The target is the antitoxin of a RelE/RelB toxin-antitoxin system from Thermoactinomycetaceae.

Target sequence: MLMQPALSTDVRKNWSEFFDMVVRGKPQAVQRNRDLAMFIALPHMREILKRYRFTLEIIQEDDGSFTGELQEVDLMWNTDSIDQLKKILAQDLMEYARNYMEEFNLHFHSPNRRDHFPYVLHVLIHDNLVDIVKLIDGDLERT

Starting nanobody, numbered sequentially along the chain: QVQLQESGGGLVQAGGSLRLSCAASGNDSSINSMGWYRQAPGKEREFVAAISFSGFTNYADSVKGRFTISRDNAKNTVYLQMNSLKPEDTAVYYCASGGLKYWGQGTQVTVSS

This is the structural model for those sequences.
Amino acid sequence: MLMQPALSTDVRKNWSEFFDMVVRGKPQAVQRNRDLAMFIALPHMREILKRYRFTLEIIQEDDGSFTGELQEVDLMWNTDSIDQLKKILAQDLMEYARNYMEEFNLHFHSPNRRDHFPYVLHVLIHDNLVDIVKLIDGDLERT
Amino acid sequence: QVQLQESGGGLVQAGGSLRLSCAASGNDSSINSMGWYRQAPGKEREFVAAISFSGFTNYADSVKGRFTISRDNAKNTVYLQMNSLKPEDTAVYYCASGGLKYWGQGTQVTVSS
């Protein structure tokens, strides 16, 4: 590994100093035996994840309802209320993201769902539904 | 890559019932959300029913109260229970998954009067 890791025993002995170096400095690698992990400050993680956004595509159905889809994570919804479409998709996305982490080995080791991980993580670092809605790009005026 | 296979179609008299199944297969066949669509000869494909990852359901007005969508996550299968069938329900029924990325080959439903 080109990045030189800190030893886990040294990190434990100097936890406050290590945490401060991560938050105010730069990402750090930590090694315990053969295992490696990384500590990354949230602002740096946001920089990595900022491009993982959702594209809403909308189809108007024959009955006047609207079908929206988020192809990045294989989600869709149909509703009569187009104002509710992004909100319901964001709610469904939040539930999927939580379940992804609860069942991480199932999802991450699934070939169809491995690529969802950065999108899932980007959702989970936000605080509320309103913020998740802002990750969904697209407008009802685009047909 | 997900492969979808519909089953349960057939010929039924008006007022009858059918249960359609959509089984997902492939290396990993997990389904996030899924929709049922249908296409009658000479017509455009139309929305029938949807089930979200969270379990919310919605139906086209023409099938509300008669059709029920459900899912069995253990089997990676989604069902469409069709009751009180009408000749107007005659169509090829398709399931779609993966944000409408994956589609089955369709199953024929024919409702005779």
């Amino acid at each position: 590994m080109l990045m030189q890791p800190a030893l886990s025993t040294d990190v434990r002995k100097n936890w406050s100093e290590f945490f401060d170096m991560v938050v105010r400095g730069k990402p750090q690698a930590v090694q315990r035996n053969r295992d490696l992990a990384m500590f990354i400050a949230l602002p740096h993680m946001r920089e990595i994840l900022k491009r993982y956004r959702f594209t809403l595509e909308i189809i108007q159905e024959d009955d006047g309802s609207f079908t929206g889809e988020l192809q990045e994570v294989d989600l869709m919804w149909n509703t009569d209320s187009i104002d509710q479409l992004k909100k319901i998709l964001a709610q469904d996305l939040m539930e999927y993201a939580r379940n992804y982490m609860e069942e991480f080995n199932l999802h991450f080791h699934s070939p169809n769902r491995r690529d969802h991980f950065p999108y899932v993580l980007h959702v989970l670092i936000h605080d509320n539904l309103v913020d998740i809605v802002k990750l969904i790009d697209g407008d009802l005026e685009r047909t | 890559q997900v492969q979808l296979q519909e089953s349960g179609g057939g010929l039924v008299q008006a007022g009858g019932s059918l249960r359609l199944s959509c089984a997902a297969s492939g290396n990993d066949s997990s389904i996030n959300s899924m929709g049922w669509y249908r296409q009658a000869p000479g017509k455009e494909r139309e929305f029938v029913a949807a089930i979200s990852f969270s379990g919310f359901t919605n139906y086209a007005d023409s099938v509300k109260g008669r059709f029920t969508i459900s899912r069995d996550n253990a089997k990676n299968t989604v069902y469409l229970q069709m009751n009180s069938l009408k000749p107007e329900d005659t169509a090829v029924y398709y399931c779609a998954s993966g944000g409408l990325k994956y589609w089955g080959q369709g199953t024929q439903v024919t409702v005779s009067s």

All structures here are predicted, and every binding outcome is computed from them rather than measured.

Problem: What do the binder swaps Ser33Thr, Ser52Gly and Phe53Thr do together? Ser33 hydrogen-bonds to the target's Met76 backbone, Ser52 lies against its Trp77, and Phe53 rests on its helix at Glu95, Tyr96 and Asn99.

Solution: Predicted binding is far weaker, with no reliable placement of the binder. Losing the aromatic ring may contribute.

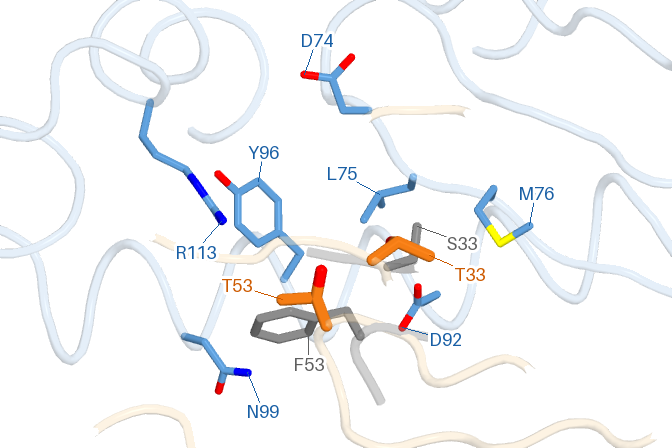
Phe53Thr and Ser33Thr near target Met76 and Tyr96, with old side chains gray, new ones orange and target residues blue. These views use one predicted model apiece and draw its polar contacts as dashes; the text counts only contacts that most of the models share.

Problem: The starting design remains the template, the best so far. What about Asp28Thr, Ser33Ala and Gly99Asp? Asp28 hydrogen-bonds to target Ser110, Ser33 contacts Leu75 and Met76, and Gly99 grazes Glu69 and Asp74.

Solution: The predicted effect is strongly negative, and the binder's position is uncertain. Asp99 may be repelled by the target's acids.

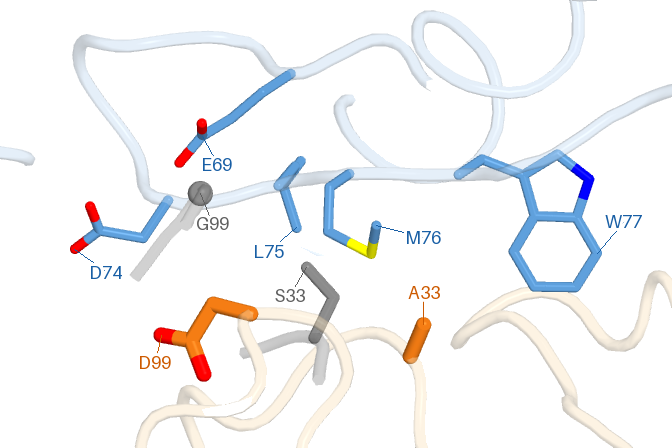
Ser33Ala and Gly99Asp near target Glu69, Asp74 and Met76.

Problem: How do Asn27Tyr, Ser33Arg and Gly98Asn fare? Asn27 leans on target Pro111, Ser33 bonds to Met76, and Gly98 skims Asp74.

Solution: This variant is much less likely to bind, by the model, and finds no dependable pose. Arginine may overfill serine's space.

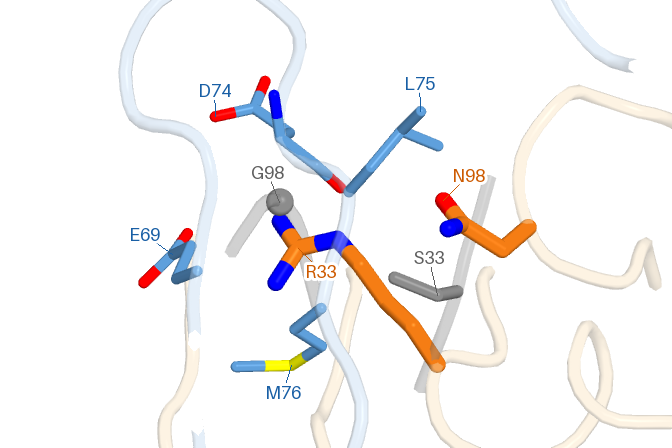
Ser33Arg and Gly98Asn near target Asp74 and Met76.

Problem: Phe53 covers the target helix, Phe56 meets Trp77, and Gly99 lies near Glu69. What follows from Phe53Ser, Phe56Trp and Gly99Leu?

Solution: The trio is expected to reduce affinity sharply. Without a trustworthy pose, stripping the Phe53 ring is only a suspected cause.

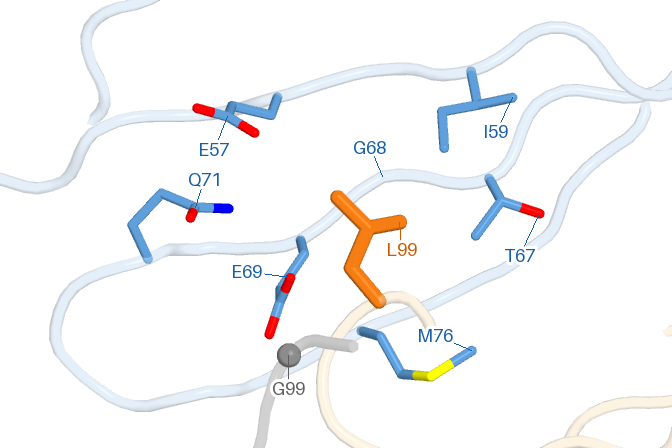
Gly99Leu near target Glu69 and Met76.

Problem: Ser30 brushes target Arg113, Ser33 bonds to Met76, and Ser52 touches Trp77. Do Ser30Lys, Ser33Arg and Ser52Val help?

Solution: Predicted binding is much weaker, again without a settled pose. All three side chains grow, so crowding is plausible.

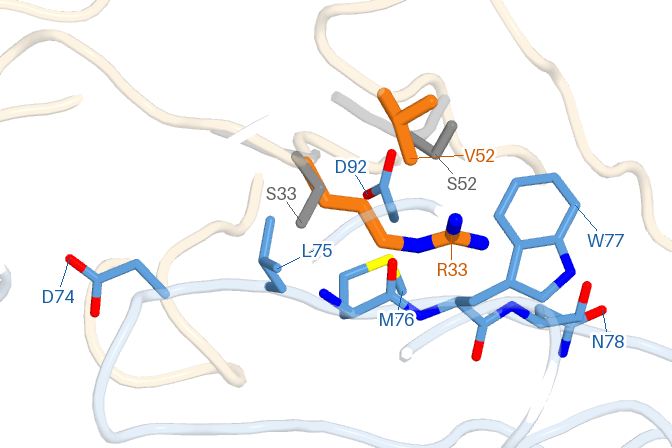
Ser33Arg and Ser52Val, overlaid on the template's pose, near target Met76 and Trp77.

Problem: What happens with Ile51Tyr, Gly98Arg and Leu100Tyr? Ile51 and Gly98 only graze target Trp77 and Asp74 respectively, while Leu100 sits against Glu69.

Solution: The predicted effect is positive, and this becomes the template. Tyr100 packs against target Ile59 and Glu61 and hydrogen-bonds to Glu61, while Tyr51 and Arg98 make little contact. A ring with a hydroxyl plausibly suits this partly greasy, partly acidic strand, though no swap is tested alone.

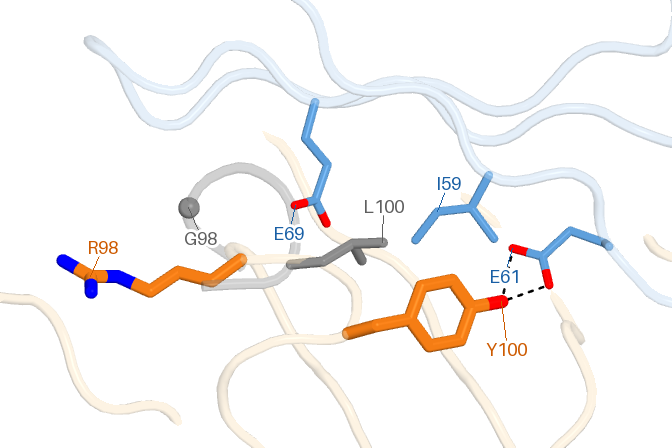
Leu100Tyr and Gly98Arg near target Ile59, Glu61 and Glu69, with the old binder overlaid on the new pose.

Problem: In this template, Ser30 hydrogen-bonds to target Arg113 through both backbone and side chain. What does Ser30Gly do?

Solution: It is expected to enhance affinity, and is carried forward. The backbone bond survives, binder Ser29 gains a bond to His107, and binder Val2 settles against Asp74 and Arg113. Glycine's flexibility may let the CDR1 loop fit more closely.

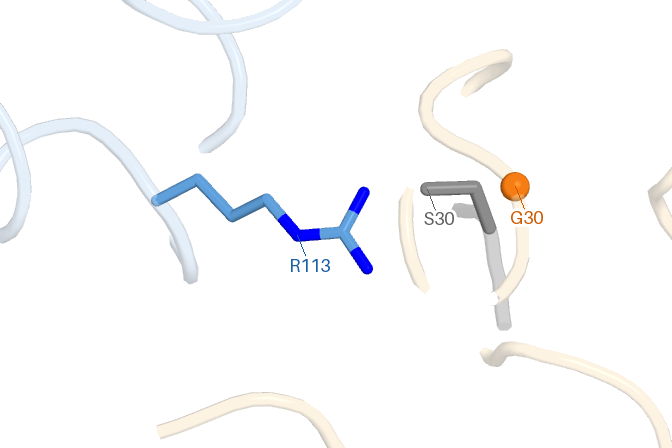
Ser30Gly beside target Arg113.

Problem: Asn58, in CDR2, lies against target Trp77 and hydrogen-bonds to both the backbone and side chain of Asn78. Is Asn58Val an improvement?

Solution: Predicted binding is far weaker. Valine touches both residues but makes neither bond, suggesting that packing cannot replace the amide.

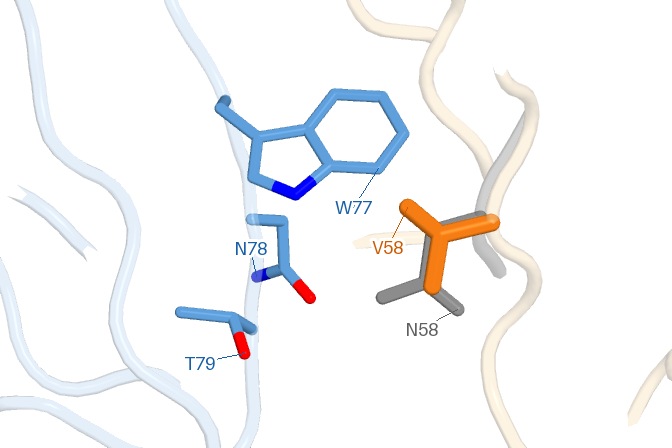
Asn58Val beside target Trp77 and Asn78.

Problem: How about Ile31Arg, Gly35Thr and Ser97Tyr? Ile31 and Gly35 lightly touch target Arg113 and Met76 respectively, and Ser97 nestles against Asp74.

Solution: The predicted effect is heavily negative. Arg31 forms a salt bridge with Glu95, but the pose shifts, Tyr97 leaves Asp74, and binder Val2 and Ser29 lose contacts. The added bulk may displace the binder.

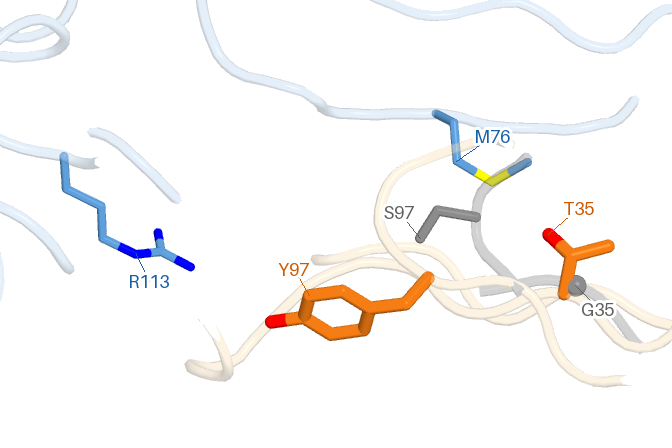
Ser97Tyr and Gly35Thr near target Met76 and Arg113, with the old binder overlaid on the new pose.

Problem: Can Asn58Ile stand in for the asparagine that bonds twice to target Asn78?

Solution: By the model, it is far less likely to bind. Isoleucine packs against Trp77 and Asn78 but, like valine, has no polar group, which probably explains the loss.

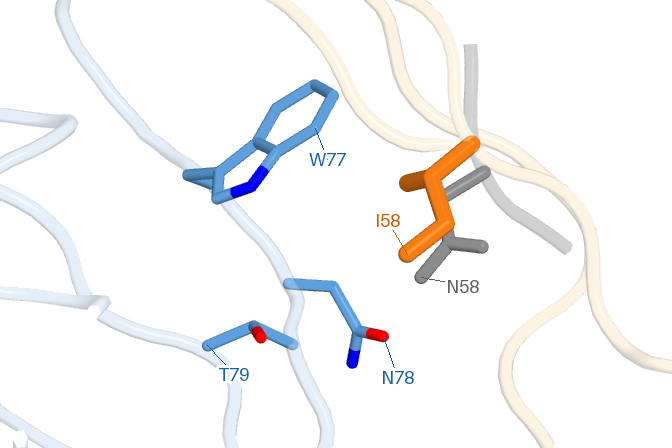
Asn58Ile beside target Trp77 and Asn78.

Problem: Gly30 and Gly99 make backbone bonds to target Arg113 and Glu69 respectively, and Ser54 bonds to Asp92 and Glu95. What do Gly30Tyr, Ser54Tyr and Gly99Asn bring?

Solution: They are expected to reduce affinity greatly. Asn99 adds a bond to Leu70, but Tyr30 and Tyr54 trade their predecessors' bonds mostly for packing. Small residues may fit these sites better.

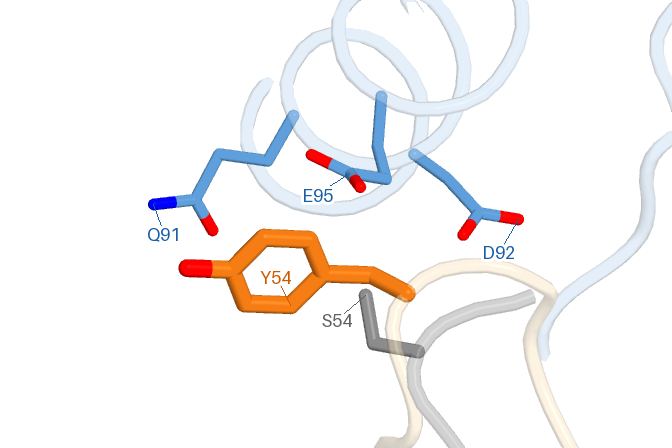
Ser54Tyr beside target Asp92 and Glu95.

Problem: Thr57 scarcely reaches target Trp77. Does Thr57Val matter?

Solution: Predicted binding is about the same, and the template stays. Valine is just as peripheral, so the hydroxyl seems dispensable.

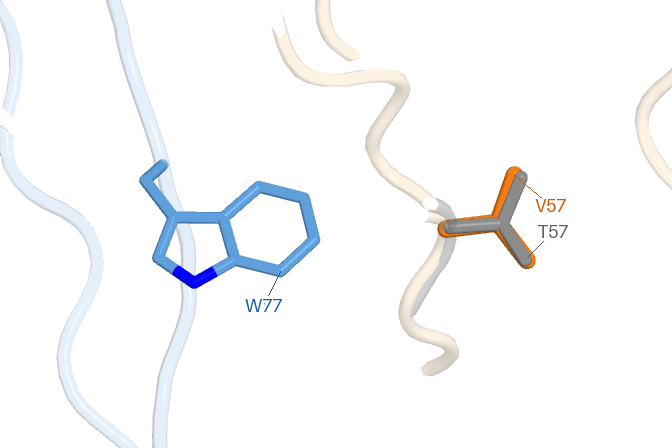
Thr57Val near target Trp77.

Problem: Ser29 hydrogen-bonds to target His107 and Arg113. What comes of Ser29Gly?

Solution: The predicted effect is roughly neutral, and the template keeps serine. Glycine loses those bonds, so they may be worth little, perhaps because water competes for them.

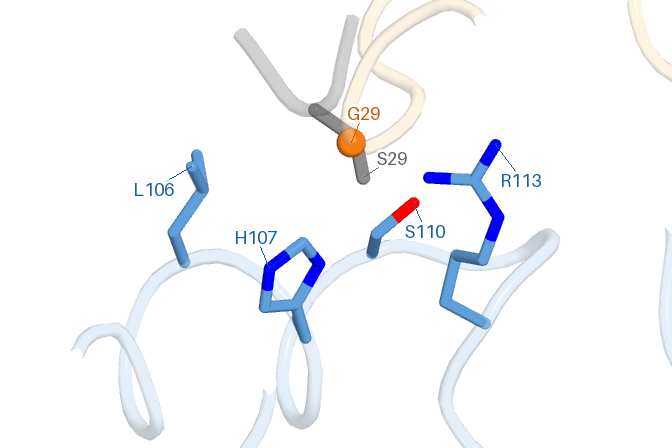
Ser29Gly near target His107 and Arg113.

Problem: Tyr51 grazes target Trp77, Phe53 contacts Leu75 and the helix, and Arg98 now lies along Glu69 and bonds to the Gln71 backbone. What of Tyr51Ile, Phe53Tyr and Arg98Gly?

Solution: Predicted binding is much weaker. Tyr53 keeps most of the packing and bonds to Asn99, while Gly98 gives up arginine's contacts. That loss is a plausible cause, although this step cannot separate the swaps.

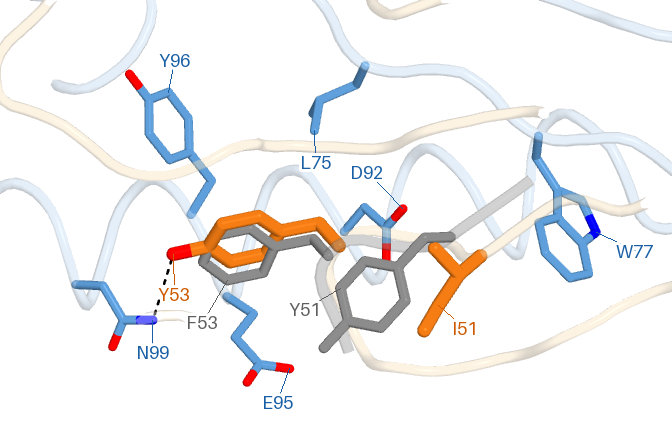
Phe53Tyr and Tyr51Ile near target Trp77, Tyr96 and Asn99.

Problem: Ala50 packs against target Met76 and Trp77, Ser97 meets Asp74, and Lys101 forms a salt bridge with Glu57. How do Ala50Gly, Ser97Arg and Lys101Ser compare?

Solution: The model makes binding far less likely. Arg97 gains salt bridges to Glu69 and Asp74, but Gly50 loses its packing and Ser101 has no lasting contact. The new charge pairs apparently cannot compensate.

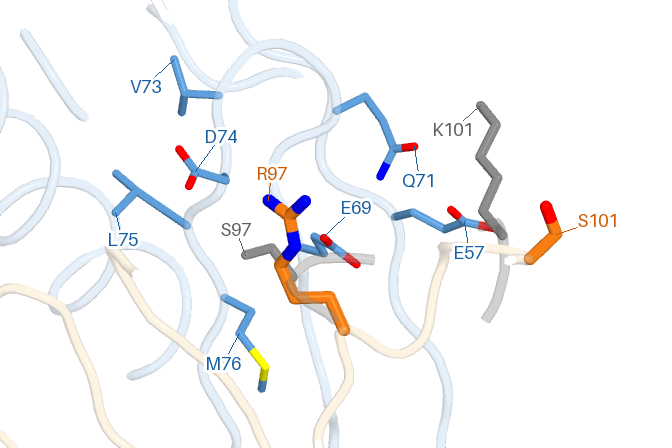
Ser97Arg and Lys101Ser near target Glu57, Glu69 and Asp74.

Problem: Ser29 and Gly30 bond to target Arg113, and Ser33 to the backbone of Asp74 and Met76. What follows from Ser29Ile, Gly30Asn and Ser33Ala?

Solution: The predicted effect is strongly negative, with no credible pose. Every variant replacing Ser33 ends this way, hinting that its hydroxyl and small size matter, though other swaps always accompany it.

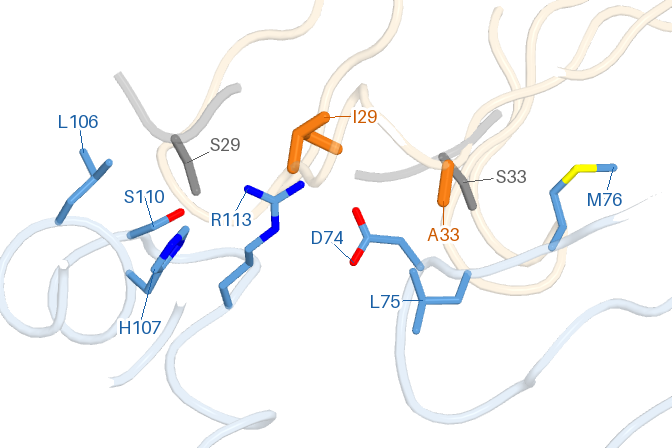
Ser29Ile and Ser33Ala, overlaid on the template's pose, near target Met76, His107 and Arg113.

Problem: Ser97 sits against target Asp74. What does Ser97Met do alone?

Solution: It is expected to reduce affinity substantially. Methionine still touches Asp74, but binder Val2 loses its contact there and Asn32 its hydrogen bond. As with tyrosine and arginine, a larger side chain may crowd its neighbors.

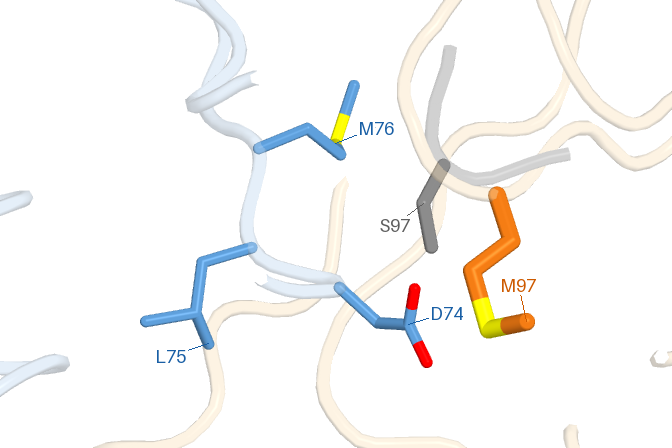
Ser97Met beside target Asp74.

Problem: Asn58Gln lengthens the amide that bonds twice to target Asn78. How does it fare?

Solution: Predicted binding is far weaker. Glutamine keeps the bond to the Asn78 backbone but loses the one to its side chain. Together with valine and isoleucine, this suggests that both polarity and length count.

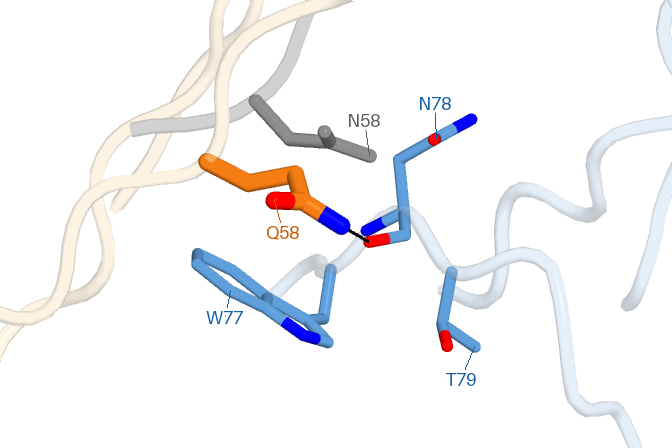
Asn58Gln beside target Trp77 and Asn78.

The best design carries Ser30Gly, Ile51Tyr, Gly98Arg and Leu100Tyr. Its modelled interface is confident, and predicted binding is far stronger than at the start.

Final sequence: QVQLQESGGGLVQAGGSLRLSCAASGNDSGINSMGWYRQAPGKEREFVAAYSFSGFTNYADSVKGRFTISRDNAKNTVYLQMNSLKPEDTAVYYCASRGYKYWGQGTQVTVSS

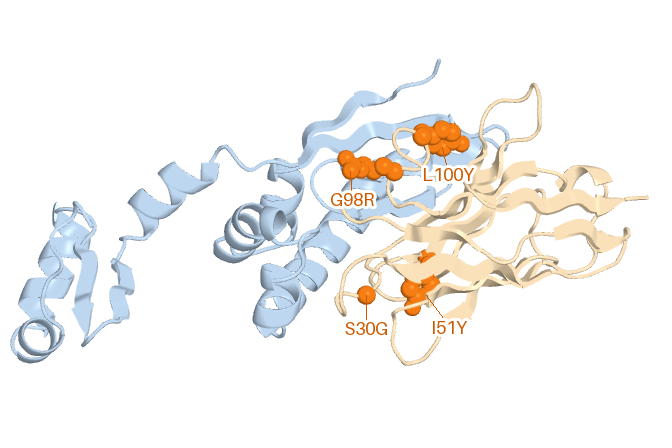
The final complex, target pale blue and binder pale orange, with side chains changed from the start as orange spheres.

The predictions favor a binder that meets the target's strand from Leu75 to Asn78 with compact side chains: Ser33 for backbone bonds, Ala50 for packing and, most clearly, Asn58 for its paired bonds to Asn78. On the target helix, they favor the Phe53 ring beside a small, polar Ser54. The acidic strands around Glu57, Glu61 and Glu69 appear to suit Arg98, Tyr100 and Lys101 in CDR3. Apart from Asn58, these preferences rest on contacts and grouped swaps.

Single swaps also favor glycine at binder position 30 and a small residue at 97, while positions 29 and 57 tolerate the modest changes tried. By these predictions, avoid hydrophobic or longer residues at 58, bulk near target Asp74, and new salt bridges that come at the cost of existing contacts.